Side-chain substitutions in a minibinder against an archaeal pyridoxamine 5'-phosphate oxidase family protein

The starting design was a 79-residue helical minibinder with no reliably predicted position on its target, an archaeal protein of the pyridoxamine 5'-phosphate oxidase family (possibly a single domain of it). All structures here were computed, and each change in binding reflects how a structure prediction model rated the interface, not a measurement.

Target sequence: MKDSIEVRRYKERAHYDKETLYKILDNSLFCTISFCEKGTPFSIPMNFTRIDEYIYIHGSCETRIIKILSQGVEASVSITIPGNPVISKKLCDYSMNYSSSIIFGKFEPVNDKNEKLNFFIQMAKKFNPNDWENSEIPQEKDLENVCVLKMKLKDFSSKIRI

Starting binder sequence: SSAKELMKKVKRAVVEAVPGPDYEYLQKYQNSIKSGDVDEFKRLLREIYPQADEENRRVIDEVLRRVEEGGAEELFRAS

A model of the two together, with the target as the first chain:
């Protein structure tokens, strides 16, 4: 009979509420996006920004990863905010504090210019909160060369160890 | 600089006052500054003034006052 102590501590760390997810997302600048293409797994770091019930990413429309994700492939999005190592008497009990979330879904294109602009403003406020106002609003041709994708925050879970 | 900080505050006020981020409006705003079109700059600010809160209205009042005093070139250069 297996000891279930680790399972209980693992369950205590699980959070399924939006408030926990949003705090983790809003306190991180990048994520890792994972998907499979023709049986091969990919894990790609990307910048992201949460706006309401969505996460947004962007890149050049010519980037292979953006092209693949825009087709609506199944993807997972992982966010990890590292805490400190946890030291123990036994080497096998070394661990780490953390806050993490995983989201499952599909990215879809953002084609509306106002939605694209809002994303860039919110990203700028997140990345450069004290001085984003000095950066220019993109020209229409700049918006055409950049692809923005979004995923709904529907299927997710978070884990926190303090 | 005073002009740079004022123009940062004005841009924040404009972004907050438009109903959602209206791309066409914000492009006109940015272009009025780039082109030195003082009359268009003033017209755009007056257009969103009723939608701004009290704090942002004070910022808009200040920039409009400095423009009326002949300070537009300095303000636009600082943007």
């Amino acid at each position: 009979m297996k000891d279930s102590i680790e399972v209980r501590r693992y369950k205590e760390r699980a959070h399924y509420d939006k408030e926990t997810l949003y705090k983790i997302l809003d306190n991180s600048l990048f994520c890792t996006i994972s998907f499979c293409e023709k049986g091969t797994p990919f894990s790609i770091p990307m910048n992201f920004t949460r706006i309401d019930e969505y996460i947004y990413i962007h890149g050049s429309c010519e980037t292979r990863i953006i092209k693949i994700l825009s087709q609506g492939v199944e993807a997972s999005v992982s966010i990890t905010i590292p805490g400190n190592p946890v030291i123990s008497k036994k080497l096998c009990d070394y661990s780490m504090n953390y806050s993490s979330s995983i989201i499952f879904g599909k990215f879809e294109p953002v084609n509306d210019k106002n939605e694209k602009l809002n994303f860039f403003i919110q990203m700028a406020k997140k990345f450069n909160p004290n001085d984003w106002e000095n950066s220019e609003i993109p020209q229409e041709k700049d918006l055409e060369n950049v692809c923005v994708l979004k995923m709904k925050l529907k299927d997710f879970s978070s884990k926190i160890r303090i | 600089s005073s002009a740079k900080e004022l123009m940062k505050k004005v841009k924040r006020a404009v972004v907050e006052a438009v109903p959602g981020p209206d791309y066409e409006y914000l492009q006109k705003y940015q272009n009025s500054i780039k082109s030195g079109d003082v009359d268009e700059f003033k017209r755009l600010l007056r257009e969103i003034y009723p939608q701004a809160d009290e704090e942002n209205r004070r910022v808009i009042d200040e920039v409009l006052r400095r423009v009326e005093e002949g300070g537009a070139e300095e303000l636009f250069r600082a943007s």

Each mutant was made from the baseline, the best design up to that point, and compared with it. Substitutions always refer to binder residues.

The first mutant combined Lys4 to Gln in helix 1 with Gln30 to Thr in helix 2, and was predicted to bind worse. It removed a positive charge and shortened a polar side chain, but neither design had a dependable pose from which to read the cause.

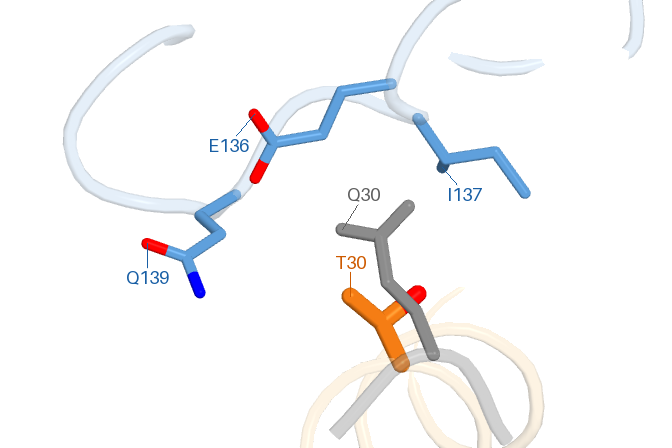
Gln30 to Thr with target Glu136, Ile137 and Gln139; in the close-ups the old side chain is gray, the new one orange and the target's residues blue. Only one of the repeated predictions is pictured each time, with dashes for its possible hydrogen bonds; the text goes by what most predictions agree on, which may be fewer bonds.

Lys8 to Leu with Arg12 to Ile, both in helix 1, was disfavored by the calculation. Long, positively charged side chains became hydrophobic ones, unable to form salt bridges. The binder's placement remained uncertain.

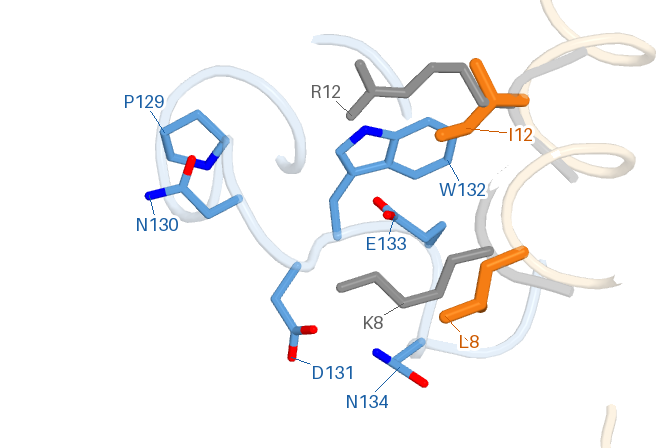
Lys8 to Leu and Arg12 to Ile with the target stretch from Pro129 to Asn134.

Asp22 to Glu, in the loop between helices 1 and 2, left predicted binding about the same. This conservative substitution kept the negative charge and added one methylene group, and it did not settle the pose.

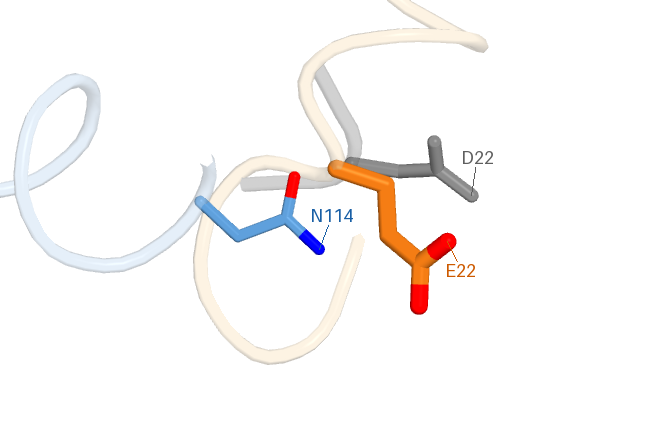
Asp22 to Glu with target Asn114.

Gln30 to Met was inferior by the score. Methionine is about as long as glutamine but lacks its hydrogen-bonding amide. That polarity may have mattered, although there were no trustworthy contacts to confirm it.

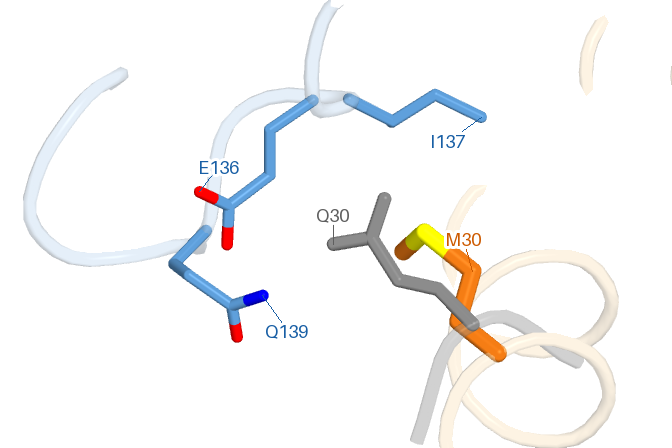
Gln30 to Met with target Glu136, Ile137 and Gln139.

Pairing Tyr23 to Lys with Leu26 to Phe in helix 2 gave a predicted loss. One position traded an aromatic ring for a charge while the other gained a ring. Their effects could not be separated, and the pose stayed unresolved.

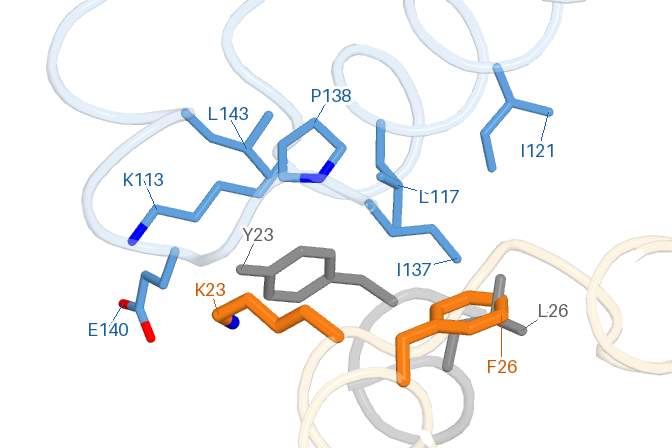
Tyr23 to Lys and Leu26 to Phe with target residues including Lys113, Leu117, Ile121, Ile137 and Leu143.

Gln27 to His, also in helix 2, made no appreciable difference to the score. One polar side chain replaced another, and the model still could not place the binder with confidence.

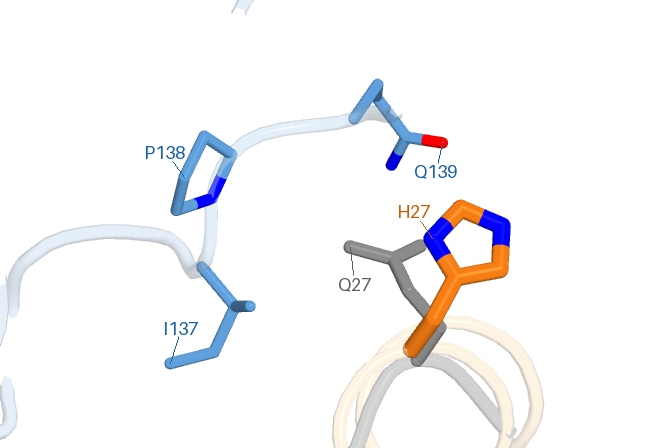
Gln27 to His with target Ile137, Pro138 and Gln139.

With Leu26 to Asp, the binder was predicted to bind more weakly. Aspartate is short, charged, costly to bury and less suited to a helix than leucine. Any of these could have contributed, but no reliable pose distinguished among them.

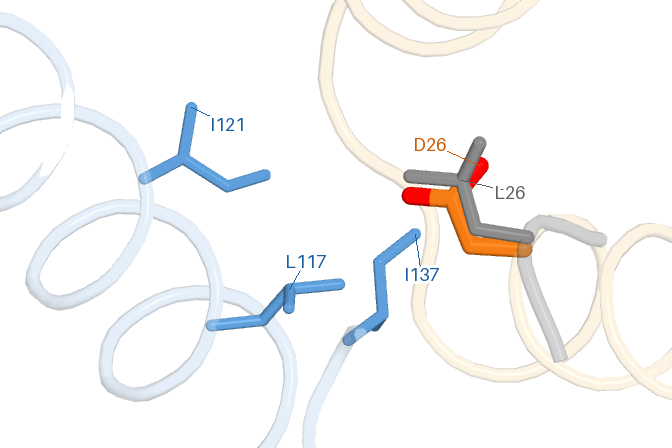
Leu26 to Asp with target Leu117, Ile121 and Ile137.

The calculation disfavored Gln30 to Arg. Arginine can donate hydrogen bonds, so polarity alone was evidently not enough at this position. Again there was no well-defined interface to inspect.

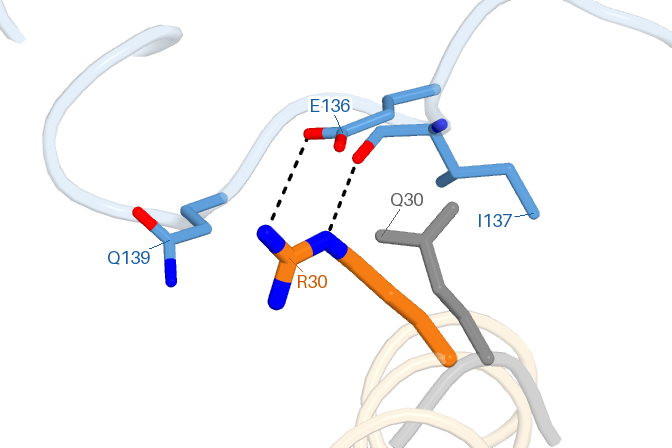
Gln30 to Arg with target Glu136, Ile137 and Gln139.

Glu24 to Leu together with Gln30 to Glu was predicted to bind worse. The pair moved a negative charge along helix 2 and added a hydrophobic side chain, without establishing a pose. Neither substitution could be blamed individually.

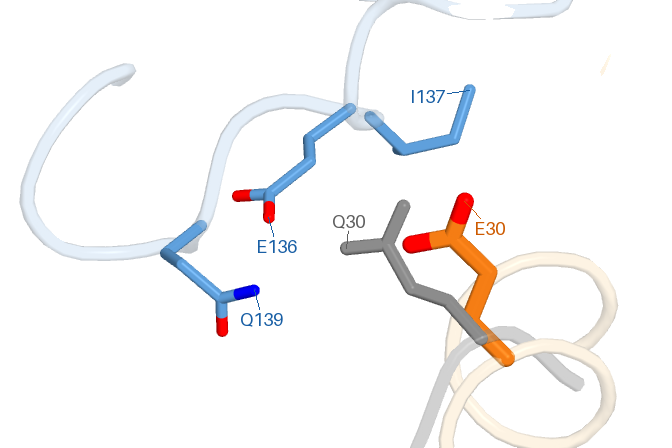
Gln30 to Glu with target Glu136, Ile137 and Gln139.

Lys4 to Gln, now combined with Leu26 to Tyr, was inferior by the score. The lost charge or the bulkier ring could have been responsible, and the placement was too uncertain to say. The starting design remained the baseline.

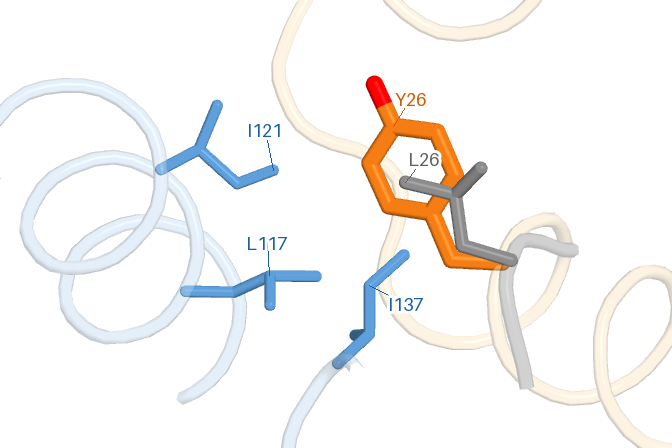
Leu26 to Tyr with target Leu117, Ile121 and Ile137.

Gln27 to Leu produced a large predicted gain and became the baseline. The binder now had a defined pose, with Tyr23 and Leu26 of helix 2 resting against target Leu117. Leu27 itself only grazed Pro138 and Gln139 in a target loop, too little contact to explain so large a change. Since polar histidine had made no difference here, leucine's hydrophobicity or its preference for helices may have helped the whole face settle.

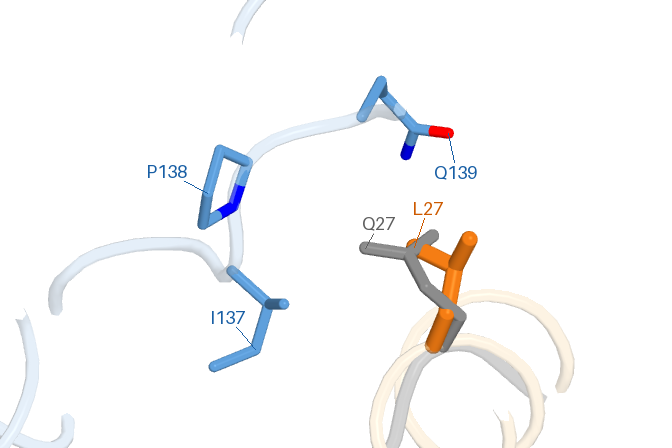
Gln27 to Leu with target Ile137, Pro138 and Gln139.

Glu16 to Asp in helix 1, with Tyr23 to Leu, was predicted to bind more tightly, and both were carried forward. Glu16 had made no consistent target contact, whereas the shorter Asp16 formed a salt bridge with target Lys125. Tyr23 had packed against target Lys113, Asn114, Leu117, Ile137, Glu140 and Leu143 and hydrogen-bonded to the backbone of Pro138 and Glu140. Leu23 gave up those bonds but still packed against Lys113, Leu117, Glu140 and Leu143, and kept a hydrogen bond from its own backbone to Asn114.

Nearby, binder Leu26 left target Leu117 and joined Leu27 against target Ile137, which Tyr23 had previously touched. Binder Asp22 also gained a hydrogen bond to target Asn114. The smaller residue at position 23 may have let helix 2 reseat, but the new salt bridge could equally have accounted for the gain.

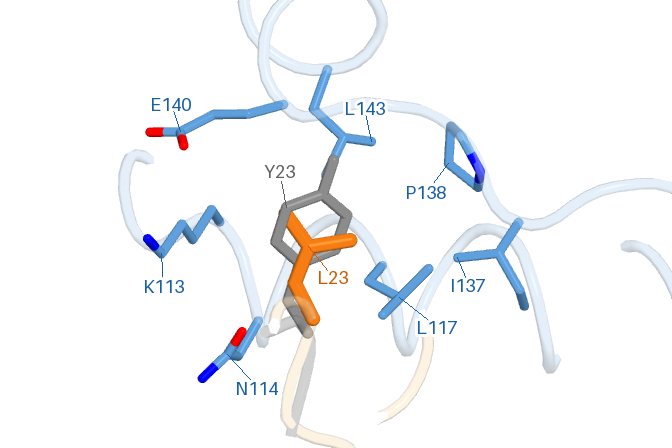
Tyr23 to Leu with target residues including Lys113, Asn114, Leu117, Ile137, Glu140 and Leu143.

Leu26 to Tyr with Leu27 back to Gln was predicted to bind far worse. Tyr26 reached target Leu117 and Ile121 as well as Ile137, while Gln27 exchanged packing on Ile137 and Gln139 for a hydrogen bond to Gln139. Helix 1 lost contacts too: Lys8 with the backbone of target Asn130, Val15 with Ile121, and Asp16 with Lys125. The ring may have crowded helix 1 away from Ile121, though undoing the favorable Leu27 could have been enough. A side chain that touches more of the target does not necessarily improve the interface.

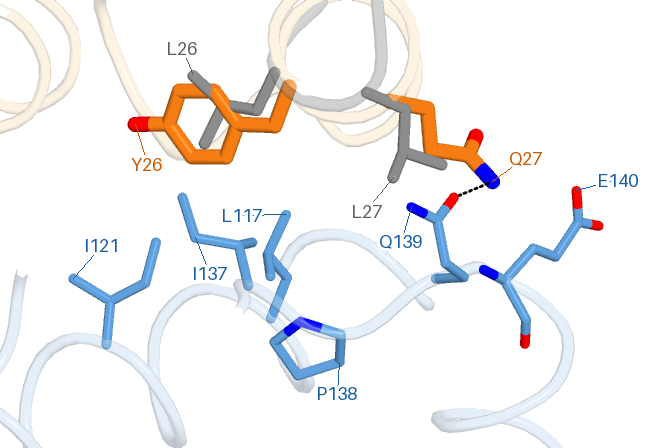
Leu26 to Tyr and Leu27 to Gln with target residues including Leu117, Ile121, Ile137 and Gln139.

Lys9 to Ala in helix 1, with Pro21 to Gly in the loop, was favored by the calculation, and this mutant became the baseline. Neither residue at position 9 made lasting contact with the target. Pro21 had packed against target Leu117 and Asn118, whereas Gly21 merely brushed Asn114 and Asn118, and binder Asp22 lost its hydrogen bond to Asn114. The contacts therefore did not explain the gain. Glycine might have relaxed the loop, or alanine stabilized the helix.

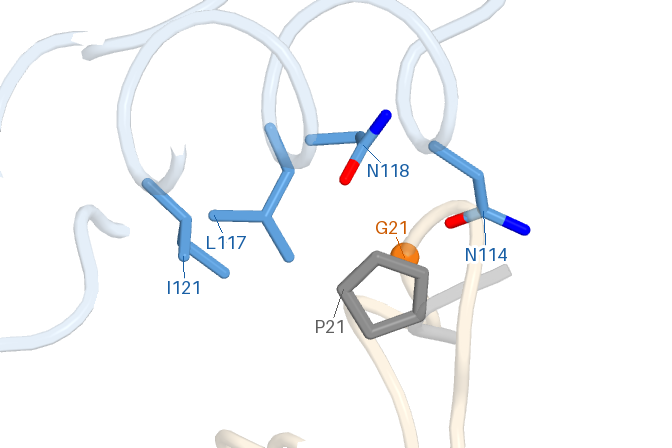
Pro21 to Gly with target Asn114, Leu117, Asn118 and Ile121.

Gly20 to His, in the same loop, brought a predicted loss. Both residues lay only lightly against target Asn114, Glu115 and Asn118, so the contacts offered no reason. Glycine tolerates backbone angles that other residues resist, and the turn may have relied on that freedom.

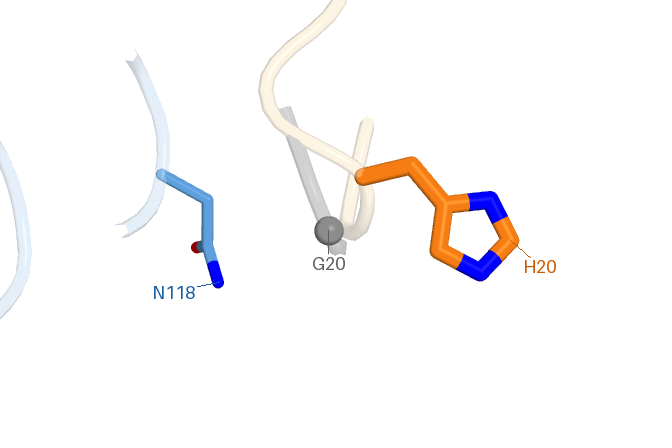
Gly20 to His with target Asn118.

Arg12 to Ile combined with Leu26 to Val was strongly disfavored by the calculation. Arg12 had packed against target Trp132 and Glu133 and formed a salt bridge with Glu133, while Leu26 had rested on Ile137. In the mutant, the model could no longer place the binder reliably. Isoleucine cannot make that salt bridge and valine has less reach than leucine, so either helix, or both, may have lost its hold.

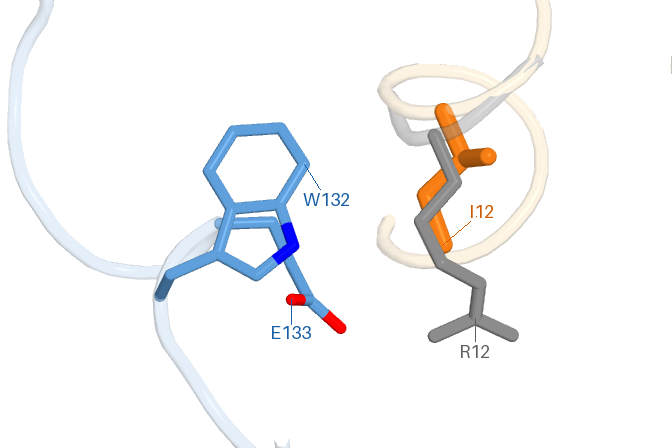
Arg12 to Ile with target Trp132 and Glu133.

Lys4 to Arg with Tyr25 to Phe was about level with the baseline by the score, and neither was kept. Lys4 had scarcely reached target Asn134, whereas Arg4 formed a salt bridge with Asp131. Position 25, in helix 2, had no persistent target contact with either ring. A salt bridge at the edge of an interface competes with water, which may explain why no benefit appeared.

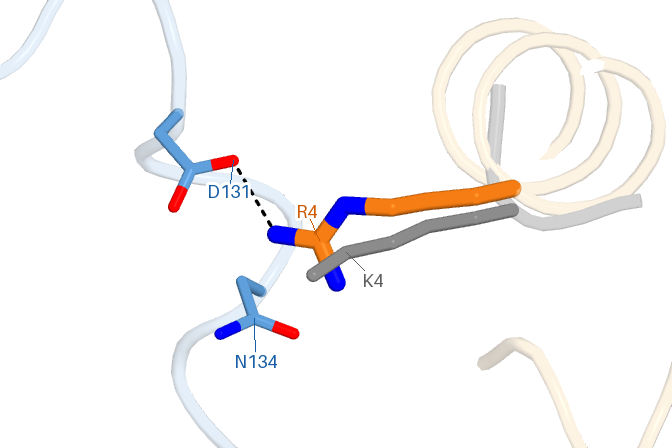
Lys4 to Arg with target Asp131 and Asn134.

The best design overall thus carried Lys9 to Ala, Glu16 to Asp, Pro21 to Gly, Tyr23 to Leu and Gln27 to Leu. It was predicted to bind far better than the starting design, with a confidently modelled interface.

Final binder sequence: SSAKELMKAVKRAVVDAVPGGDLEYLLKYQNSIKSGDVDEFKRLLREIYPQADEENRRVIDEVLRRVEEGGAEELFRAS

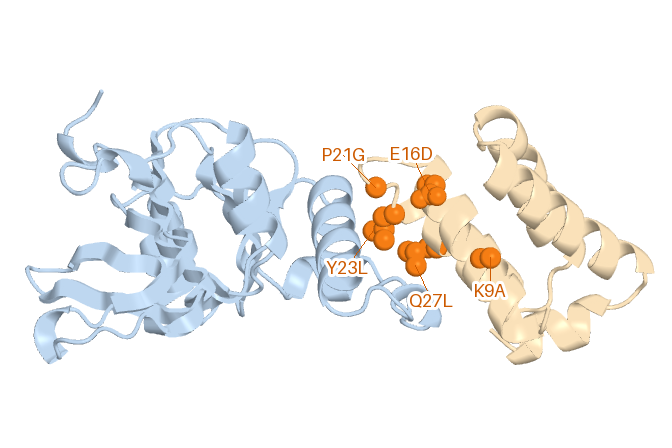
The whole final complex, with the target pale blue, the binder pale orange and the side chains that differ from the start as orange spheres.

For this target, the predictions favored a hydrophobic center of medium-sized aliphatic side chains. Binder Leu23 lay against target Leu117 and Leu143, Leu26 and Leu27 covered Ile137, and Val15 met Ile121 and Trp132. Leucine at position 27 had the clearest support, being the only retained substitution tested alone.

Around that center, the favored design matched the target's charges. Binder Lys8 paired with target Asp131, Arg12 with Glu133, Lys34 with Glu136, and Asp16 with Lys125. Long polar side chains also bonded to the target's backbone: Lys8 at Asn130, Lys11 at Glu133 and Ser135, and Gln30 at Ile137. Val15, Lys11 and Lys34 were never varied, so their roles rested on modelled contacts alone.

The predictions favored keeping glycine at position 20 and glutamine at 30, and avoiding a polar residue at 27 or aspartate at 26. They also argued against aromatic rings or valine at 26, lysine at 23, and hydrophobic replacements for Lys8 and Arg12, although those appeared only in paired substitutions.